# Tuning a nanobody against an AraC/XylS-type helix-turn-helix protein

The target was a protein from Hyphomicrobiales with an AraC/XylS-type helix-turn-helix domain, and the sequence used may cover just that domain.

Target sequence: MSLRSFTRHFKKKTGTTFTQRLLNHRLAAAQRLLETSSCSIEQVADLAGFGSTVSLRQHFTRAFSISPASYRRQFKSSPISEAA

Starting nanobody (VHH): QVQLVESGGGLVQAGGSLRLSCAASGFTTNVWRMEWYRQAPGKEREGLAWISSSGHGTRYADSVKGRFTISRDNAKNTVYLQMNSLKPEDTAVYYCNVRKFISDSTVKNYWGQGTQVTVSA

A model of the two together, with the target as the first chain:
Amino acid sequence: MSLRSFTRHFKKKTGTTFTQRLLNHRLAAAQRLLETSSCSIEQVADLAGFGSTVSLRQHFTRAFSISPASYRRQFKSSPISEAA
Amino acid sequence: QVQLVESGGGLVQAGGSLRLSCAASGFTTNVWRMEWYRQAPGKEREGLAWISSSGHGTRYADSVKGRFTISRDNAKNTVYLQMNSLKPEDTAVYYCNVRKFISDSTVKNYWGQGTQVTVSA
């Protein structure tokens, strides 16, 4: 199956290119991991399917205007205090 | 231009429920964090609930944990606060606050005008 034929088939089923749909999925997975876990940035890149921290950082920053590490820091720092 | 509009406030009897909404307009991305605050007469402003950009991370103040639920609908750019088991001490003006990430070191804060919640005994 040619790449062009595969892309046409996938777009017919989803309304977007396979490449863009896959990137969106990976970005959403990275966001969840950064917000809800203590995984390292390397682990986030691996678990979200980016293959490297460079790839994660590059795509994440383009999409969200903030690096993965800074994104996590912003969600760890909360003005809502837990009781204590 | 960025605008936040709270709605859903009103008068309710103790034990009742209300659902507050915060509709955001003028935002172009989902990369922002939402918080609910309240301020009662003669008291300091209190942070109540926090929700992450994806909607998967949440945090609650102990005074509302178990009674209030924060959620968001990113397709509508709207964040909700479901308030159950309301008590007279929940009477306050409720505000939403949005934190938008501009860069690694820059966050902008936006505030709504507030919505009144009054809980009668």
């Amino acid at each position: 199956m040619s790449l062009r034929s595969f892309t046409r088939h996938f777009k017919k089923k989803t309304g977007t290119t396979f490449t863009q749909r896959l990137l969106n999925h990976r970005l959403a997975a990275a966001q969840r991991l950064l917000e809800t876990s203590s995984c390292s940035i390397e682990q986030v890149a691996d678990l979200a399917g980016f293959g490297s921290t460079v790839s994660l950082r590059q795509h994440f920053t383009r999409a969200f205007s903030i690096s993965p590490a800074s994104y996590r820091r912003q969600f760890k720092s909360s003005p809502i205090s837990e009781a204590a | 231009q960025v605008q936040l509009v709270e709605s859903g406030g009103g008068l309710v009897q103790a034990g009742g429920s209300l659902r507050l909404s915060c509709a955001a307009s003028g935002f172009t991305t989902n990369v922002w964090r939402m918080e609910w605050y309240r301020q009662a007469p003669g008291k300091e402003r209190e942070g109540l609930a926090w929700i992450s950009s994806s909607g998967h991370g949440t945090r609650y103040a102990d005074s509302v944990k178990g009674r209030f639920t924060i959620s968001r609908d990113n397709a509508k750019n709207t964040v909700y606060l479901q308030m159950n088991s309301l008590k007279p001490e929940d009477t306050a003006v409720y505000y939403c606050n949005v934190r938008k990430f501009i860069s690694d070191s820059t966050v902008k804060n936006y505030w709504g005008q507030g919505t009144q919640v009054t809980v009668s005994a």

The site on the target included a helical stretch from Gln31 to Thr36, the helix and loop residues Phe64 to Ser67, a helix from Ser70 to Lys76, and a tail from Ser77 to Ala83. All structures and binding effects described here came from computation, not experiment.

Residues are numbered sequentially along each chain, without an antibody numbering scheme. Every change was made in the binder, and each mutant was built from and compared with the baseline, the best design up to that point. The first baseline was the starting nanobody, which could not be placed reliably on the target.

## 1. Positions 53 and 102

The first mutant had alanine in place of both Ser53 in CDR2 and Ile102 in CDR3. With the baseline's position uncertain, neither old residue had known partners.

Predicted binding was reduced, and the changes were dropped. The mutant also lacked a dependable pose, so contacts could not explain the loss.

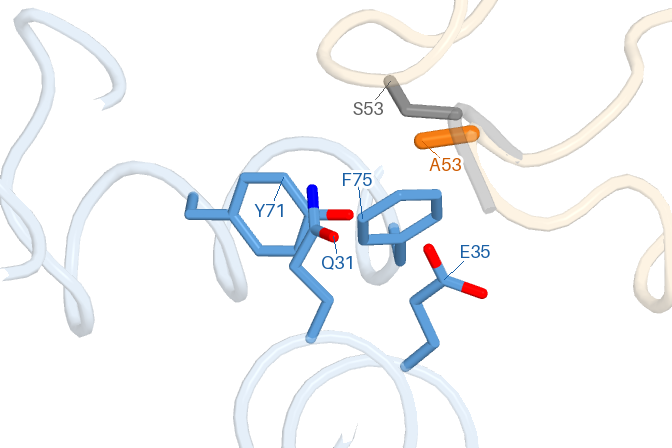
Alanine in place of binder Ser53 near target Gln31, Glu35, Tyr71 and Phe75, with the old side chain gray, the new one orange and target residues blue. These views use one predicted model apiece and draw its polar contacts as dashes; the discussion ignores those that don't recur across predictions.

## 2. Position 104

Glycine went in place of Asp104, a CDR3 residue whose contacts could not yet be assigned.

This change was predicted to impair binding and was set aside. Placement stayed uncertain. Glycine removes a charge and loosens the backbone, and either could have mattered.

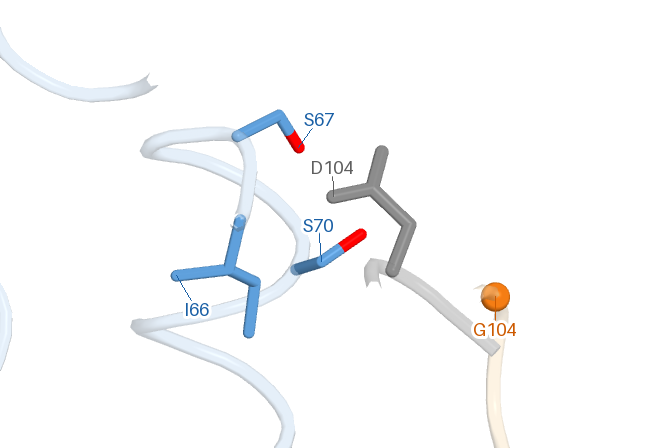
Glycine in place of binder Asp104, with target Ile66, Ser67 and Ser70.

## 3. Positions 52 and 103

This mutant carried alanine in place of Ser52 in CDR2 and phenylalanine in place of Ser103 in CDR3. Neither serine had an established contact.

The result was a predicted loss, so the baseline stood. Exchanging two small polar side chains for nonpolar ones produced no settled pose, and neither change could be singled out.

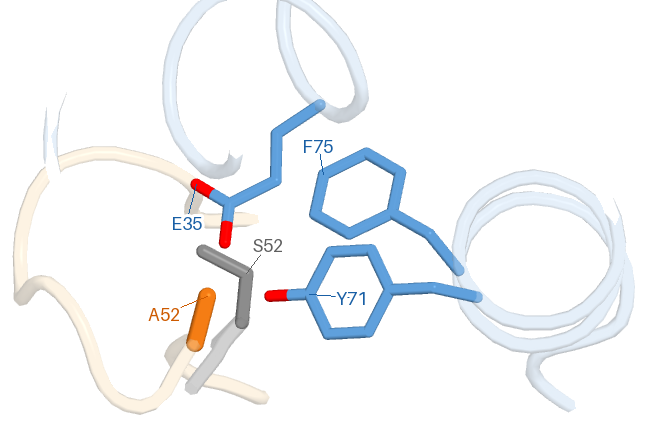
Alanine in place of binder Ser52, with target Glu35, Tyr71 and Phe75.

## 4. Positions 49 and 101

Phenylalanine was put in place of framework Ala49, and lysine in place of Phe101 in CDR3. What the old residues touched was unknown.

Predicted binding fell, and both changes were discarded. One added bulk to the framework and the other traded an aromatic ring for a charge, but without a trustworthy pose the cause remained open.

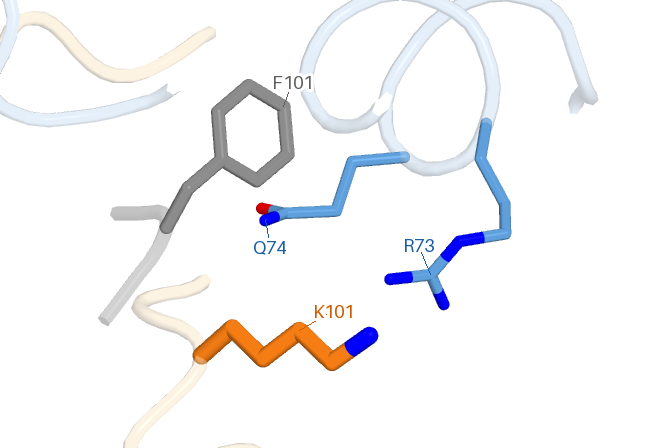
Lysine in place of binder Phe101, with target Arg73 and Gln74 and the old binder laid onto the new pose.

## 5. Position 99

The single change was phenylalanine in place of Arg99 in CDR3, another residue with no assignable partners.

Predicted binding improved, and this mutant became the baseline. The nanobody now took up a definable position, with CDR2 by target Glu35 and CDR3 by target Ile66, Tyr71 and Gln74. Phe99 itself made no consistent contact, so its effect may have been indirect, perhaps through the shape of the loop.

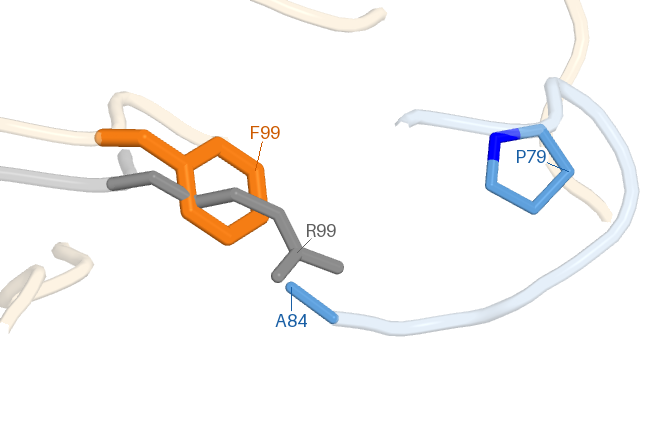
Phenylalanine in place of binder Arg99, with target Pro79 and Ala84.

## 6. Positions 52, 99 and 101

Three changes came together: glycine in place of Ser52, arginine back in place of Phe99, and methionine in place of Phe101. Ser52 had hydrogen-bonded to target Glu35 and rested against it and Phe75. Phe99 had no lasting partner, while Phe101 lay against target Ile66, Tyr71, Gln74 and Phe75.

The modelled interface improved, and all three were carried forward. Gly52 only grazed target Glu35, Tyr71 and Phe75, and Arg99 brushed the tail from Ser77 to Ile80. Met101 kept the contacts with target Ile66, Tyr71 and Gln74.

Elsewhere, binder Arg33 gained hydrogen bonds to the target backbone at Phe75 and Ser77, and binder Tyr37 met target Pro79. Hydrogen bonds were lost from the binder's own Glu35 to target Ser78, and from binder Asp104 to the side chain of target Ser67. A smaller residue at 52 and a more flexible one at 101 may have let the nanobody settle differently, though no change was isolated. Phenylalanine at 99 was evidently dispensable in this setting.

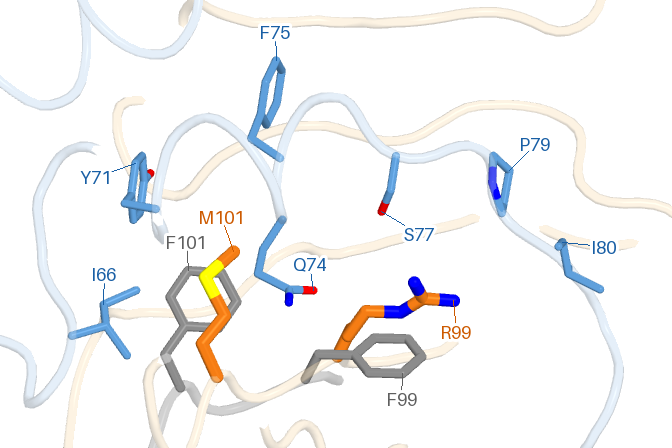
Methionine in place of binder Phe101 and arginine in place of Phe99, with target Ile66, Tyr71, Gln74, Phe75, Ser77, Pro79 and Ile80.

## 7. Positions 101 and 103

The next mutant had alanine in place of Met101 and arginine in place of Ser103. Met101 had nestled against target Ile66, Tyr71 and Gln74, whereas Ser103 only skimmed Ser65 and Ile66.

The modelled interface deteriorated, and the baseline was retained. Ala101 made only faint contact with target Ile66 and Gln74, and Arg103 with Ser65. Alanine was probably too short to cover this largely hydrophobic patch, although the arginine may have contributed.

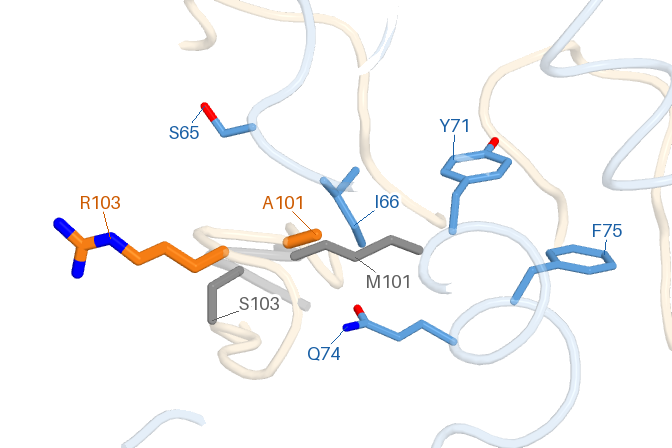
Alanine in place of binder Met101 and arginine in place of Ser103, with target Ser65, Ile66, Tyr71, Gln74 and Phe75.

## 8. Positions 52, 101 and 104

Threonine went in place of Gly52, proline in place of Met101, and alanine in place of Asp104. Gly52 had sat lightly by target Glu35, Tyr71 and Phe75, and Met101 covered the Ile66 patch. Asp104 had hydrogen-bonded to target Ser70 and the backbone of Ser67, while its own backbone bonded to Arg73.

A large predicted loss ruled this mutant out, and it could no longer be placed reliably. Threonine may have crowded position 52, proline constrains a loop, and alanine cannot accept the hydrogen bonds of a carboxylate. Any of these could have been responsible.

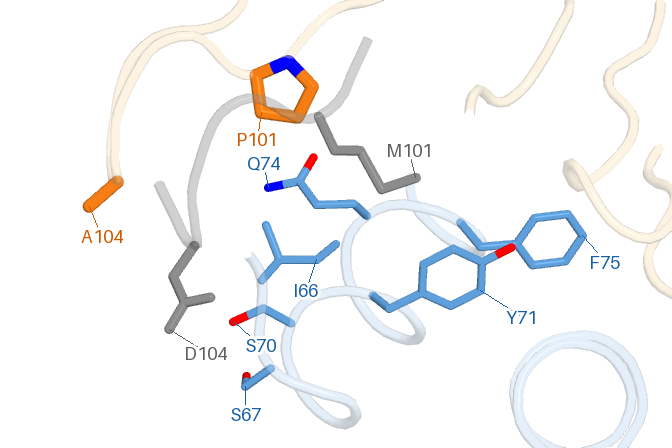
Alanine in place of binder Asp104 and proline in place of Met101, laid onto the baseline pose, with target Ile66, Ser67, Ser70, Tyr71, Gln74 and Phe75.

## 9. Positions 31 and 54

This mutant had leucine in place of Val31 in CDR1 and glutamate in place of Ser54 in CDR2. Val31 had leaned on target Phe64 and Tyr71. Ser54 had lain against target Gln31 and Arg32, hydrogen-bonding to Glu35 through both backbone and side chain.

Predicted binding was sharply reduced, the pose became uncertain, and neither change was kept. Glutamate would replace a hydrogen-bond donor with a negative charge beside target Glu35, a plausible source of repulsion. The larger leucine may also have fitted poorly.

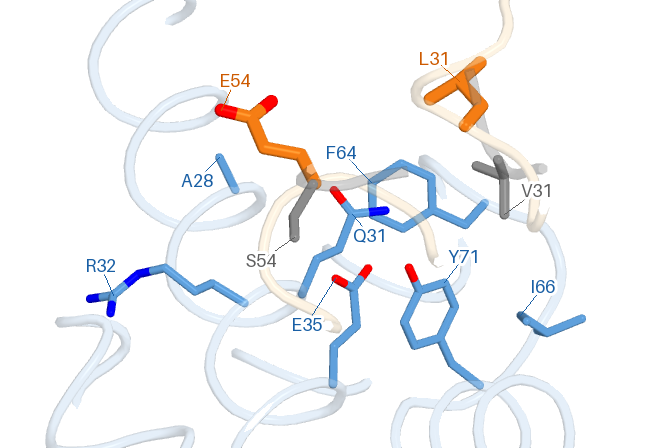
Leucine in place of binder Val31 and glutamate in place of Ser54, laid onto the baseline pose, with target Ala28, Gln31, Arg32, Glu35, Phe64, Ile66 and Tyr71.

## 10. Positions 52 and 104

Leucine was tried in place of Gly52, along with lysine in place of Asp104. The glycine had been just within reach of target Glu35, Tyr71 and Phe75, and the aspartate had bonded to Ser67, Ser70 and Arg73.

The pair was predicted to impair binding severely and was rejected. No dependable pose remained. Leucine probably needed more room than was available, while lysine reversed the charge and removed a hydrogen-bond acceptor.

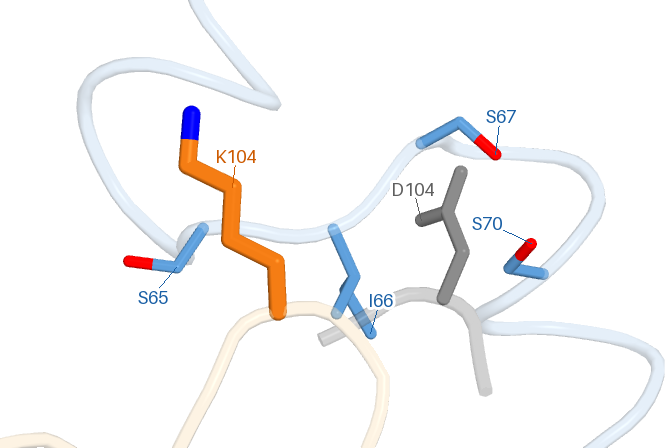
Lysine in place of binder Asp104, laid onto the baseline pose, with target Ser65, Ile66, Ser67 and Ser70.

## 11. Positions 52, 54 and 55

CDR2 received arginine in place of both Gly52 and Ser54, and asparagine in place of Gly55. Both glycines had lightly touched target Glu35, to which Ser54 was hydrogen-bonded.

Predicted binding dropped steeply, leaving the baseline as it was. Arginine might seem a natural partner for target Glu35, yet the mutant found no settled position. The likely reading is that this closely fitted loop could not take so much bulk, whatever its charge.

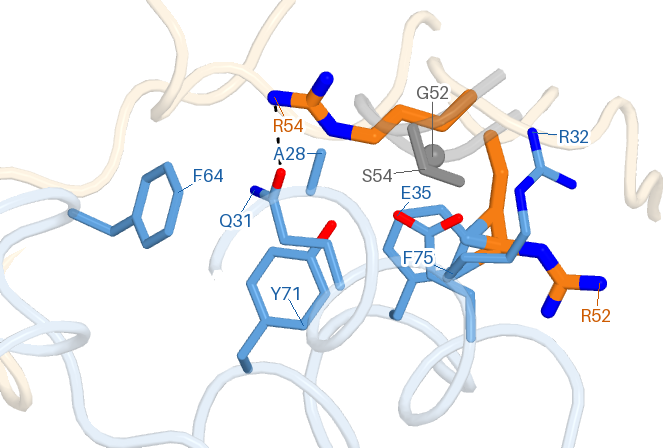
Arginine in place of binder Ser54 and Gly52, with target Ala28, Gln31, Arg32, Glu35, Phe64, Tyr71 and Phe75.

## 12. Position 47

Methionine went in place of Gly47, a framework residue that had only just reached target Pro79.

Predicted binding was essentially unchanged, and the change was not adopted. Met47 did rest against target Pro79, and binder Met101 picked up target Phe75. There was apparently room for a side chain here, but added contact alone brought no clear benefit.

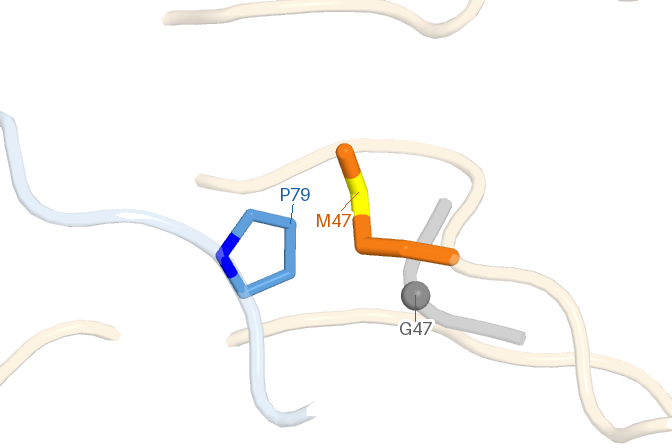
Methionine in place of binder Gly47, with target Pro79.

## 13. Positions 47 and 97

This mutant combined asparagine in place of Gly47 with glutamine in place of Asn97 at the base of CDR3. Gly47 had grazed target Pro79, and Asn97 had no stable target contact.

The outcome was a predicted gain, and the mutant became the baseline. Asn47 lay against target Pro79, and Gln97 just reached Ile80. Binder Tyr37 and Asn109 both closed onto target Ile80, with Tyr37 also hydrogen-bonding to its backbone.

Since methionine had also reached Pro79 without a gain, the better hold around Ile80 seemed the likelier explanation. The credit could not be divided between the two changes.

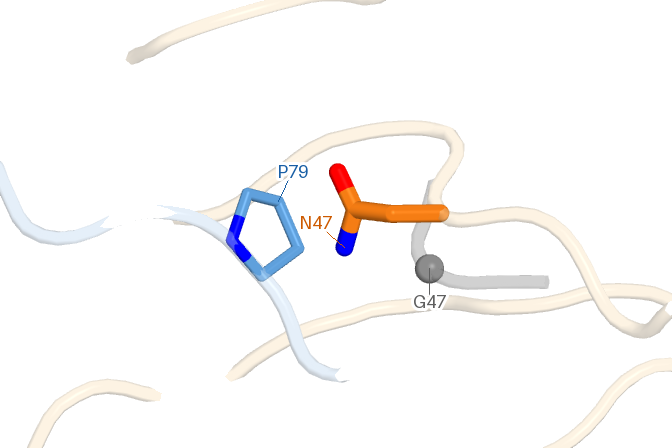
Asparagine in place of binder Gly47, with target Pro79.

## 14. Positions 100 and 109

CDR3 was given arginine in place of Lys100 and phenylalanine in place of Asn109. Lys100 had no regular partner on the target, while Asn109 sat against Ile80.

Predicted binding was improved, and both changes were kept. Arg100 likewise made no steady contact, Phe109 lay against target Ile80, and binder Arg99 lost a hydrogen bond to target Ser77. An aromatic ring plausibly suited the nonpolar isoleucine better than an amide had, although an indirect effect of Arg100 could not be excluded.

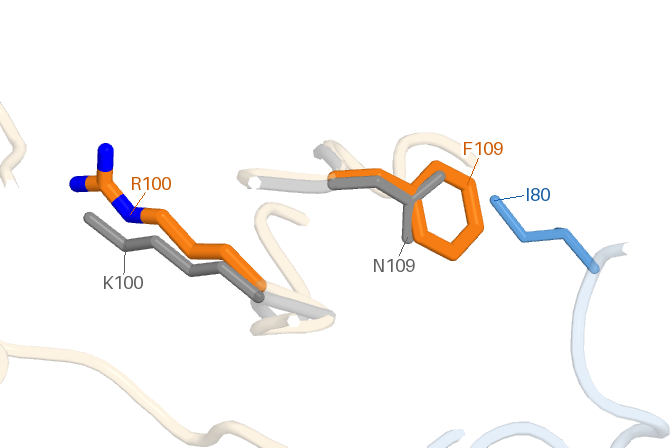
Phenylalanine in place of binder Asn109 and arginine in place of Lys100, with target Ile80.

## 15. Positions 46 and 102

Histidine was put in place of framework Glu46, and arginine in place of Ile102. Glu46 had no consistent target contact, and Ile102 only brushed Ser65.

Predicted binding stayed about level, so the baseline held. His46 found no lasting partner, and Arg102 brushed target Ser65 as before. Binder Arg99 regained its bond to target Ser77, while Met101 lost its close contact with target Ile66. Both changed positions seemed peripheral enough to tolerate quite different chemistry.

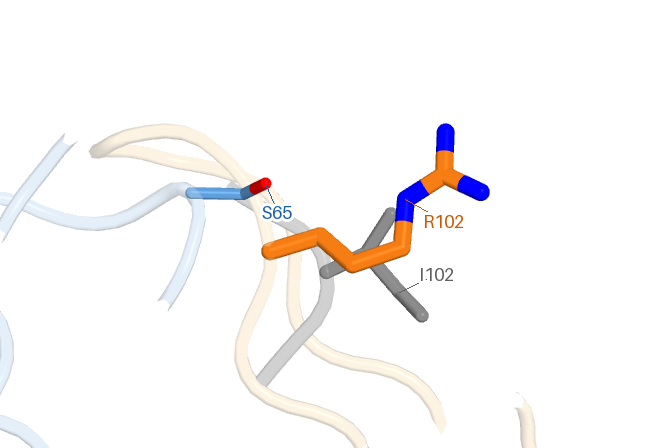
Arginine in place of binder Ile102, with target Ser65.

## 16. Position 55

Leucine went in place of Gly55, which had made glancing contact with target Glu35.

The change was predicted to impair binding and was dropped. Leu55 made the same faint contact, so the contacts did not explain the loss. Glycine may have allowed a turn in CDR2 that larger residues adopt less easily.

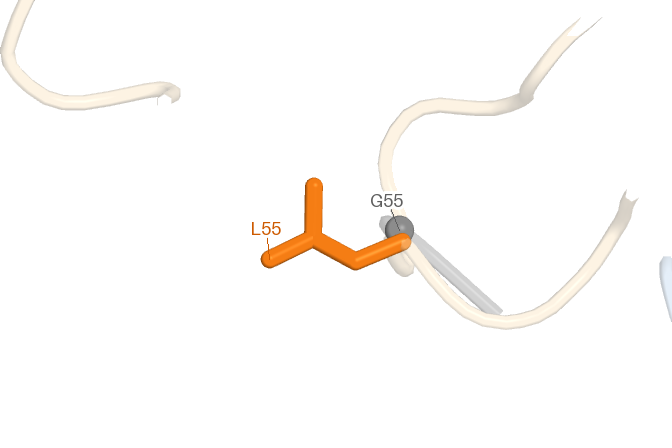
Leucine in place of binder Gly55, with no target residue close enough to be drawn.

## The resulting design

Mutant 14 was the best overall, with a confidently modelled interface and predicted binding far better than at the start. It differed from the starting nanobody by carrying Asn47, Gly52, Gln97, Arg100, Met101 and Phe109.

Final sequence: QVQLVESGGGLVQAGGSLRLSCAASGFTTNVWRMEWYRQAPGKERENLAWIGSSGHGTRYADSVKGRFTISRDNAKNTVYLQMNSLKPEDTAVYYCQVRRMISDSTVKFYWGQGTQVTVSA

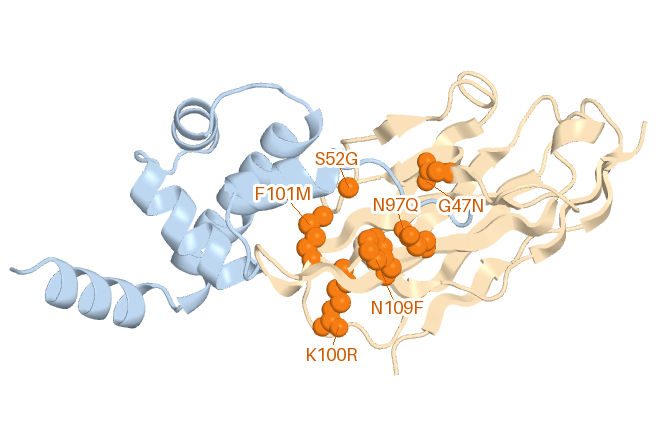
The whole final complex, with the target pale blue, the binder pale orange and side chains that differ from the start as orange spheres.

## What this target wants from a binder

Around target Glu35, the predictions favored a compact CDR2. Binder Ser54 supplied a side-chain hydrogen bond, supported by the backbone at 53, 54 and 57, and glycine was preferred at 52 and 55. Nearby, binder Val31 covered target Phe64.

At the center, they favored a long nonpolar side chain such as methionine at binder position 101, against target Ile66, Tyr71 and Gln74. Binder Asp104 provided hydrogen bonds to target Ser67 and Ser70, and every mutant that replaced it showed a predicted loss. Binder Arg33, Trp50 and Arg99 bonded to the target backbone between Gln74 and Ser78, although Arg33 and Trp50 were never varied.

Along the tail, the favored design held target Pro79 with binder Tyr37, Asn47 and Trp50, and target Ile80 with an aromatic ring at 109 and a backbone hydrogen bond from Tyr37. Binder positions 46 and 102 appeared more forgiving.

The predictions argued against bulk at binder positions 52, 54 and 55, a negative charge facing target Glu35, alanine, proline or lysine at 101, and removal of the carboxylate at 104. Most of these lessons came from combined changes, so they are firmer for each region than for any single residue.